User: The target is a bacterial cupin type-2 domain-containing protein.

Target sequence: MKTRRVITTHDSEGKAVVAIDEISRDVVSFRPGATITNVWSTAGFPVDNAGAATAGVTDGAKDITGTTRDGGTVFRVIEYAPGVAPRNHRTNSIDYAVVLSGEIDMEMDGTVVTLRAGDVLVQRGTIHDWINRSDKPCVIAFVLIDARPVEHGGKVLTARG

Starting minibinder: SAMAEIKAWLKKNQMWLAFLLAEKVQANDDAAQKELVDQLTDPEAKALAKQVTALLKQLNDSDDPEEQQELIGQIQETSEKLNPPVDKQIRV

Predicted starting complex, target first:
């Protein structure tokens, strides 16, 4: 799957312009059946949109070094093939997600939720796995926003997976 | 075989980058090995992935059972360093 990304900014007069309009090139795969397209990232809150007012804009996709970014946000699109390799995991983030196409099962400590195109998801640091039991790819857009580790009963539920 | 043993362990422990590297080492596909490593942006992660690749190549070429077990242990240790908690994890 190809993901077009359109990144906006301001010119030297403060007018809205397009900085980047392309098929995203930062495409990686670290496990069988999962293809990750990195779209953008930020560091710091509130986000500073002033730093890229001209040609030569720093590409926020290139600043991504992990699943999350400390004190910031990561925007990525993931394609999950049928039978994608399992990665039961937790991140210290709040994740806003939209299913763009197909369907997939999200498994959380034995609970299974099937998500389909058009469904939206908010993951609040819960451990989960993605299981594509269908015969078609599932594509999900994620925004991962750095969050404090979850504490329950005086224990930290550690990021893992 | 020793390669089959370490691949099963990597798969069971969901250490997918090391597992994929093992598959490419077994296939003698140096270009695919480099491509996998080059997806990483963090220098420490790249160094660990190169170390795992080198250990996997030594294991793939070894006929000595004692050497094989030592290499398996080293691959396991190095792979665990490559795969720390996810939110601080090198992109794996």
């Amino acid at each position: 799957m190809k993901t077009r990304r359109v990144i906006t900014t301001h010119d030297s007069e403060g007018k809205a312009v397009v900085a980047i309009d392309e098929i995203s090139r930062d495409v990686v795969s670290f496990r069988p059946g999962a293809t990750i397209t990195n779209v953008w990232s930020t560091a710091g809150f509130p986000v500073d949109n002033a730093g890229a007012a001209t040609a030569g804009v720093t590409d926020g996709a290139k600043d991504i070094t992990g699943t999350t970014r400390d004190g910031g946000t990561v925007f990525r699109v993931i394609e999950y093939a049928p039978g994608v390799a399992p990665r039961n995991h937790r991140t210290n983030s709040i994740d806003y997600a939209v299913v763009l196409s197909g369907e997939i099962d999200m498994e959380m400590d034995g609970t299974v939720v099937t998500l389909r195109a058009g469904d939206v998801l908010v993951q609040r640091g819960t451990i989960h796995d993605w299981i594509n039991r269908s015969d078609k790819p599932c594509v999900i857009a994620f925004v991962l926003i750095d969050a404090r580790p979850v504490e329950h009963g005086g224990k930290v539920l550690t990021a893992r997976g | 075989s020793a390669m089959a043993e370490i691949k099963a362990w990597l798969k069971k422990n969901q250490m997918w980058l090391a597992f994929l590297l093992a598959e490419k080492v077994q296939a003698n596909d140096d270009a695919a090995q480099k491509e996998l490593v080059d997806q990483l942006t963090d220098p420490e992660a790249k160094a660990l992935a190169k170390q795992v690749t080198a250990l996997l190549k030594q294991l793939n070429d070894s006929d000595d059972p004692e050497e094989q077990q030592e290499l398996i242990g080293q691959i396991q240790e190095t792979s665990e360093k490559l795969n720390p908690p996810v939110d601080k994890q090198i992109r794996v």

Model: All structures and binding outcomes here are computed predictions, not measurements.

User: With the starting binder as the reference, what does I90->D do?

Model: The modelled interaction gets stronger, and this mutant becomes the reference. Loop residue I90 only grazes target T65, and D90 only grazes target T158. Binder K88 loses its salt bridge to target D70, so the contacts don't explain the gain.

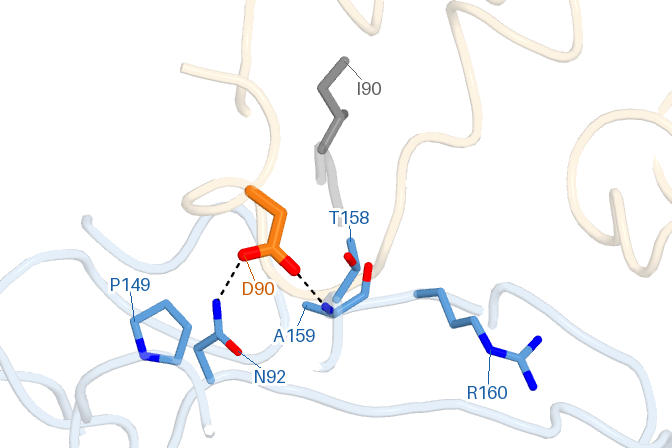
I90->D, with the old binder overlaid on the new pose: old side chain gray, new orange, and target residues including T158 and R160 blue. The close-ups each come from a single predicted structure, whose polar contacts are dashed; some don't hold up in repeat predictions, and the text doesn't count them.

User: What about Q39->M?

Model: It weakens the modelled interaction. In helix 3, Q39 rests against target V28 and F30 and hydrogen-bonds to the S29 backbone. Methionine keeps the packing in a shifted pose but lacks the amide for that bond, a likely reason for the loss.

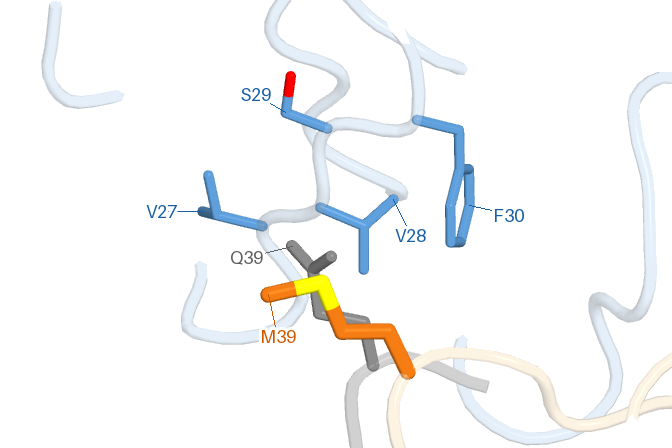
Q39->M beside target V28, S29 and F30.

User: And L20->Q?

Model: The modelled interaction gets weaker. L20, in helix 2, nestles against target F30, R31 and P32, whereas glutamine keeps only P32. A polar amide probably suits these rings and arginine's hydrocarbon stem less well.

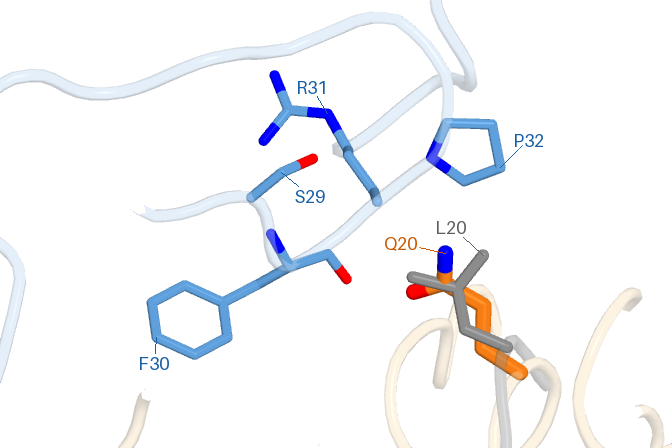
L20->Q beside target F30, R31 and P32.

User: How does Q39->Y fare?

Model: This mutant has a weaker modelled interaction. Tyrosine still contacts target V28 and F30 and adds hydrogen bonds to D26 and N38. Like methionine, though, it loses the bond to the target's S29 backbone, suggesting that this one matters more than the additions.

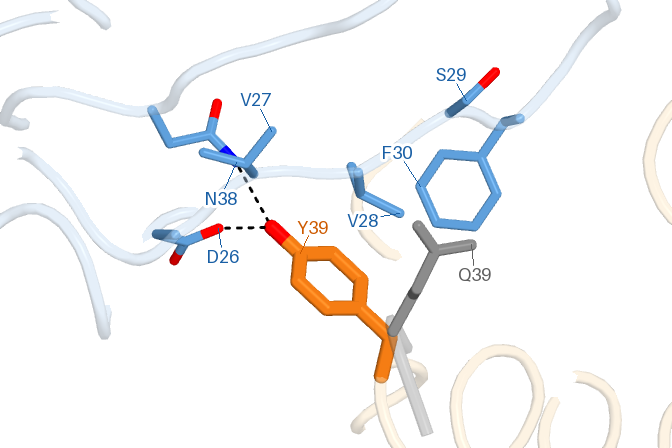
Q39->Y with target D26, V28, S29, F30 and N38.

User: What happens with L20->Y and K88->H together?

Model: The modelled interaction becomes far weaker, and the binder cannot be placed reliably. In the reference, L20 meets target F30, R31 and P32, while K88 in helix 5 has no lasting contact. Tyrosine may be too bulky, but neither change is tested alone.

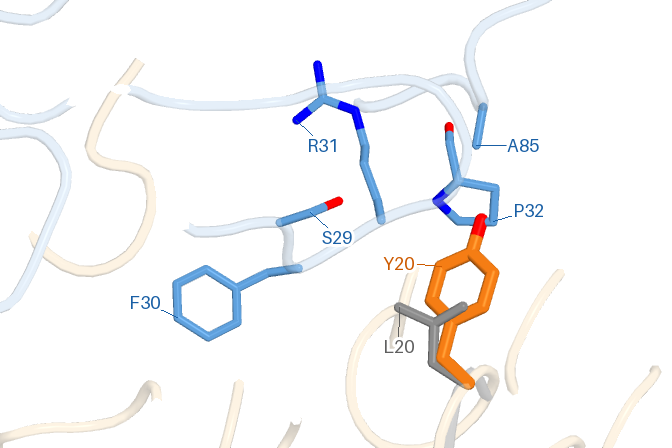
L20->Y overlaid on the reference pose, near target F30, R31 and P32.

User: And W16->E?

Model: It greatly weakens the modelled interaction. W16, in helix 2, spans target R31, P32, A85 and P86 and hydrogen-bonds to the P86 backbone. Glutamate offers neither the broad ring nor its NH donor, which may be why no dependable pose emerges.

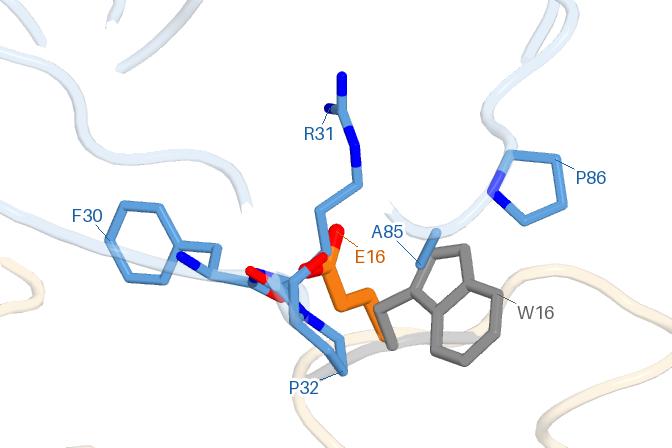
W16->E overlaid on the reference pose, near target R31, P32, A85 and P86.

User: What does N28->G do?

Model: The modelled interaction stays about the same, so the reference keeps N28. The pose moves, but neither residue at this loop position touches the target consistently.

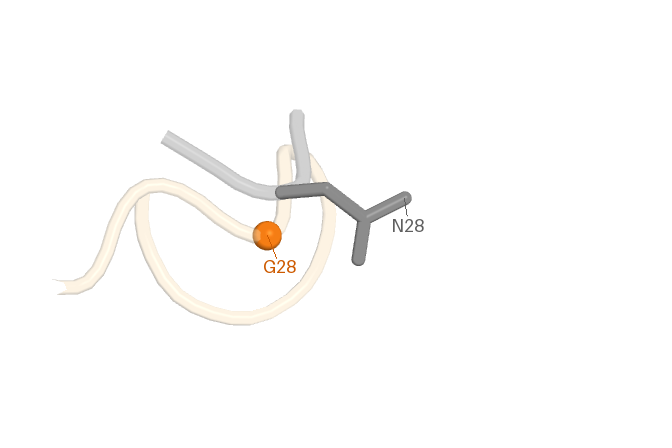
N28->G, with no target residue near enough to draw.

User: How about L17->F with T53->V?

Model: Together they strengthen the modelled interaction, and both join D90 in the reference. In helix 2, F17 keeps leucine's contact with target F30 and adds a hydrogen bond between their backbones. Position 53, in helix 4, has no stable contact before or after. The aromatic pairing is a plausible cause, though this mutant cannot separate the changes.

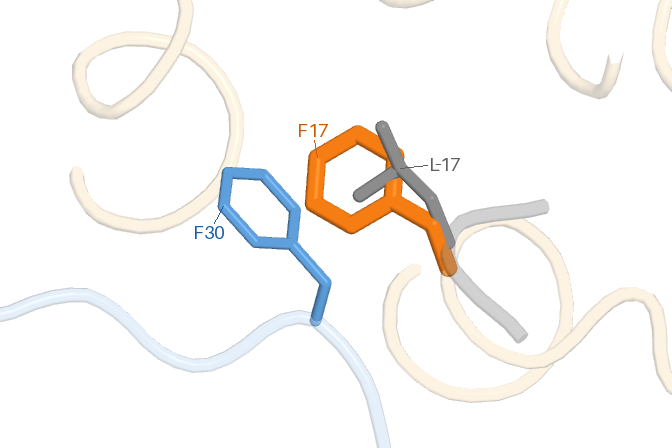
L17->F beside target F30.

User: What comes of L40->M?

Model: A weaker modelled interaction. Both residues at this loop position lie against target F30, but the pose moves and binder V92 loses its own contact with that ring. Branched leucine may hold the arrangement better than flexible methionine.

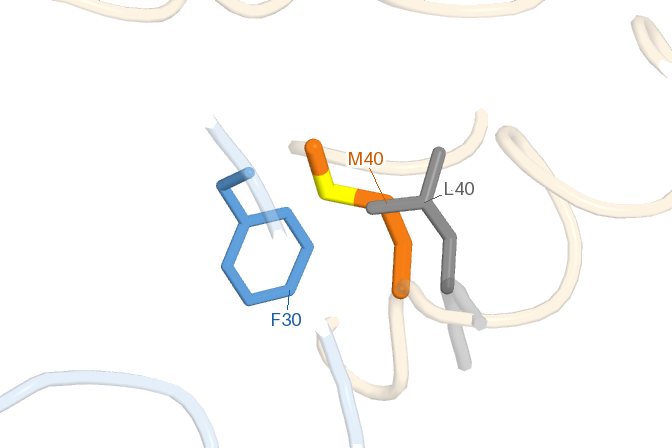
L40->M beside target F30.

User: And F17->V?

Model: The modelled interaction weakens. Valine still touches target F30, but the binder shifts and the backbone bond disappears, as does the bond from binder Q39 to target S29. A small, branched side chain seems a poor substitute for the ring.

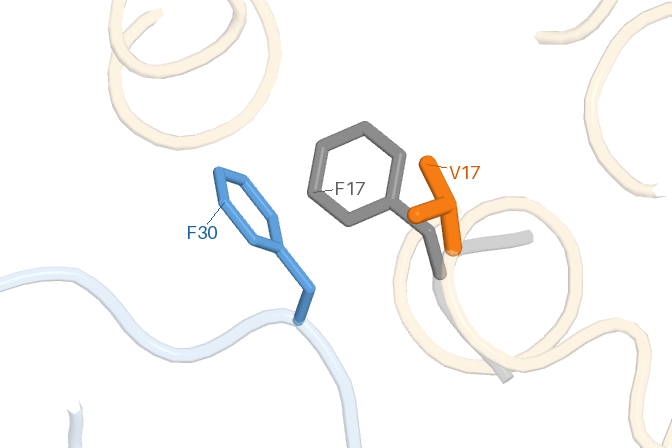
F17->V beside target F30.

User: What about R91->E?

Model: That makes the modelled interaction weaker. In the binder's tail, R91 forms a salt bridge with target D26, leans on F30 and hydrogen-bonds with I64, T65 and R76. In a shifted pose, E91 makes only a bond from its backbone to target T67. Reversing the charge near an aspartate probably contributes.

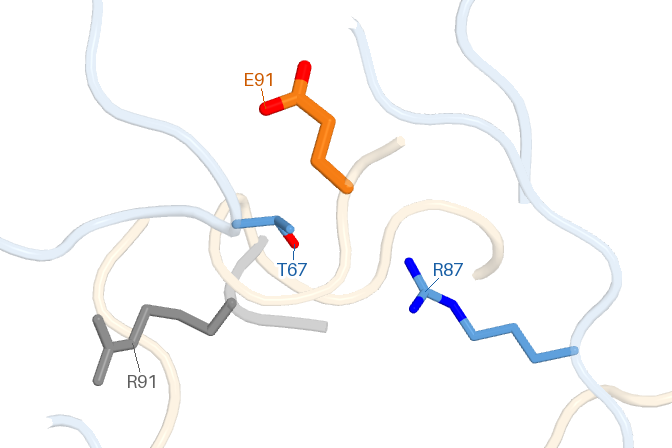
R91->E near target T67 and R87, with the old binder overlaid on the new pose.

User: How does Q14->M do?

Model: Here the modelled interaction gets weaker. Loop residue Q14 brushes target P86, R87 and N88, and methionine brushes only P86. Binder V92 also leaves target F30, but these small differences offer no clear explanation.

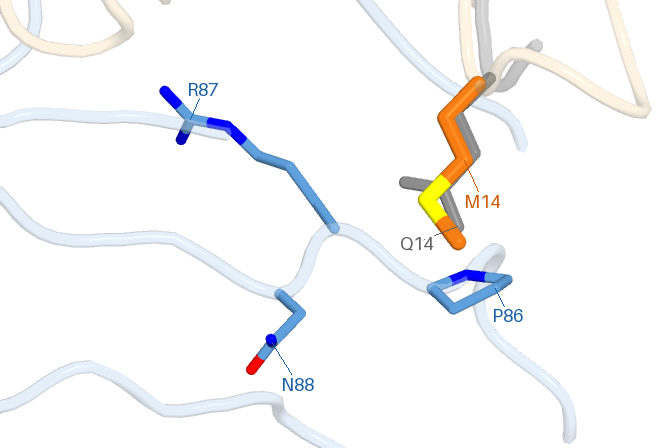
Q14->M near target P86, R87 and N88.

User: And W16->D with R91->I?

Model: The modelled interaction is much weaker, with no trustworthy pose. The pair removes both the ring covering target P32 and P86 and the charge that pairs with target D26. Given W16->E, losing tryptophan might suffice, but each change's share is unknown.

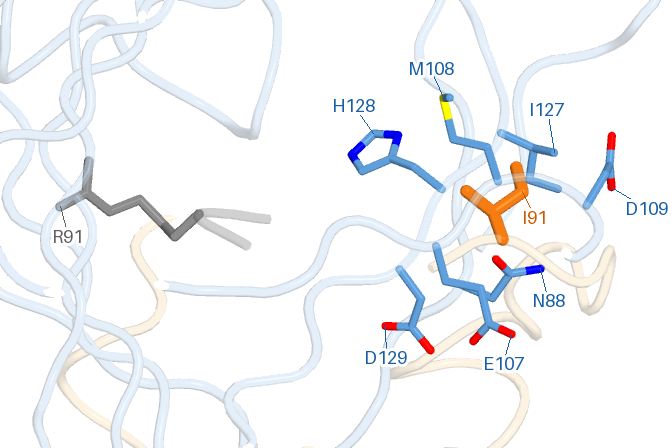
R91->I overlaid on the reference pose, with target N88, E107, H128 and D129.

User: What about L20->S with R91->A?

Model: They weaken the modelled interaction sharply. Serine gives up leucine's packing and merely skims target P32, while alanine loses the bridge to target D26 and makes only glancing contacts. The shifted tail finds new bonds, including binder D90 to target R31, which apparently cannot make up for two shortened side chains.

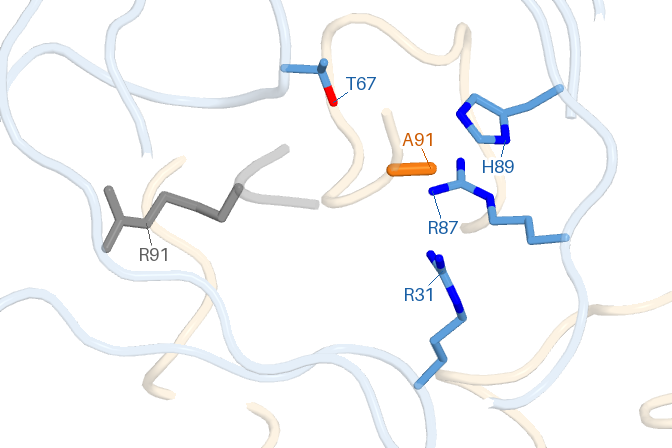
R91->A near target R31, T67, R87 and H89, with the old binder overlaid on the new pose.

User: What does F17->M do?

Model: The modelled interaction comes out weaker. Methionine reaches target F30 in an altered pose but, like leucine and valine, lacks the backbone bond. This suggests that phenylalanine's ring helps align the two main chains.

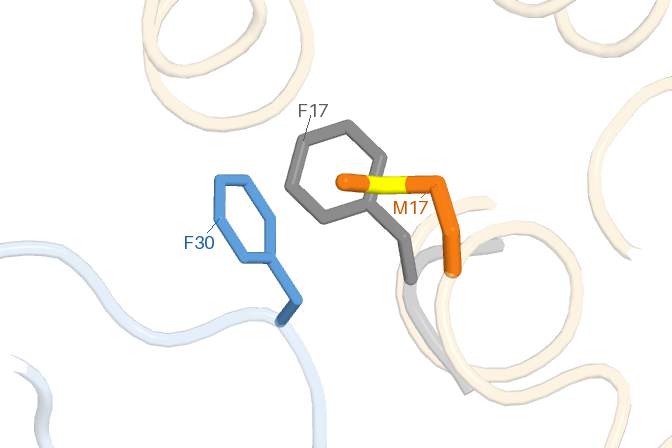
F17->M beside target F30.

User: And V92->T?

Model: The modelled interaction grows stronger, making this mutant the reference. The terminal V92 lies against target F30, whereas T92, in a shifted pose, settles among target strand residues R76, I78, F142 and L144. Its hydroxyl bonds to target R76, and its backbone to H89, H128 and W130. Threonine is shaped like valine but partly polar, which plausibly suits this mixed pocket.

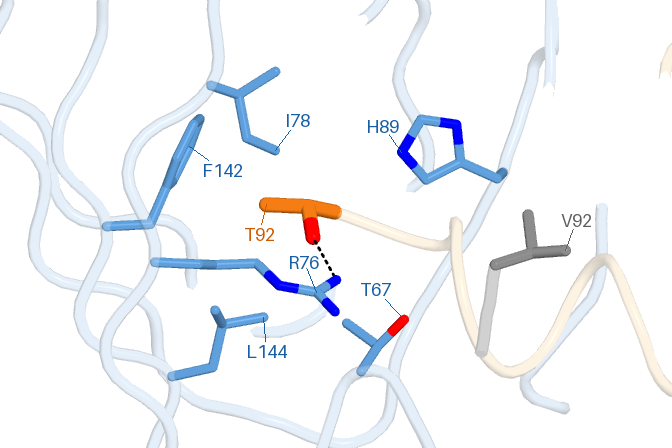
V92->T among target R76, I78, H89, F142 and L144, with the old binder overlaid on the new pose.

User: Which design is best overall?

Model: The one carrying I90->D, L17->F, T53->V and V92->T. Its modelled interaction is far stronger than the starting binder's, and its interface is confidently predicted.

Final sequence: SAMAEIKAWLKKNQMWFAFLLAEKVQANDDAAQKELVDQLTDPEAKALAKQVVALLKQLNDSDDPEEQQELIGQIQETSEKLNPPVDKQDRT

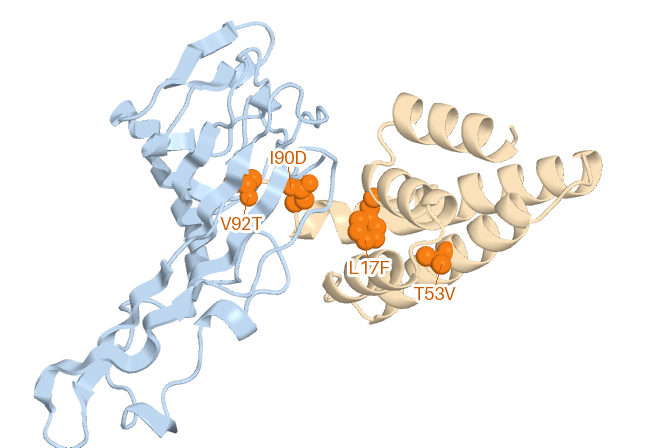
The final complex, with the target pale blue, the binder pale orange and the changed side chains as orange spheres.

User: What does this target want from a binder?

Model: The predictions favor hydrophobic cover for the target's F30 to P32 loop: tryptophan at binder position 16, phenylalanine at 17, and leucines at 20 and 40. Glutamine at 39 adds an amide that reaches the target's S29 backbone.

In the tail, they favor a small hydroxyl-bearing residue at 92, aspartate at 90 and arginine at 91. In the final pose, D90 forms salt bridges with target R31 and R87, and R91 lies along target H89, R90 and T91, although changes at 90 and 91 are tested only before that rearrangement.

They disfavor acidic residues at 16 or 91, glutamine at 20, aliphatic replacements for F17, tyrosine at 39, and methionine at 14, 39 or 40. The largest predicted losses all involve replacing W16, or replacing L20 alongside another change.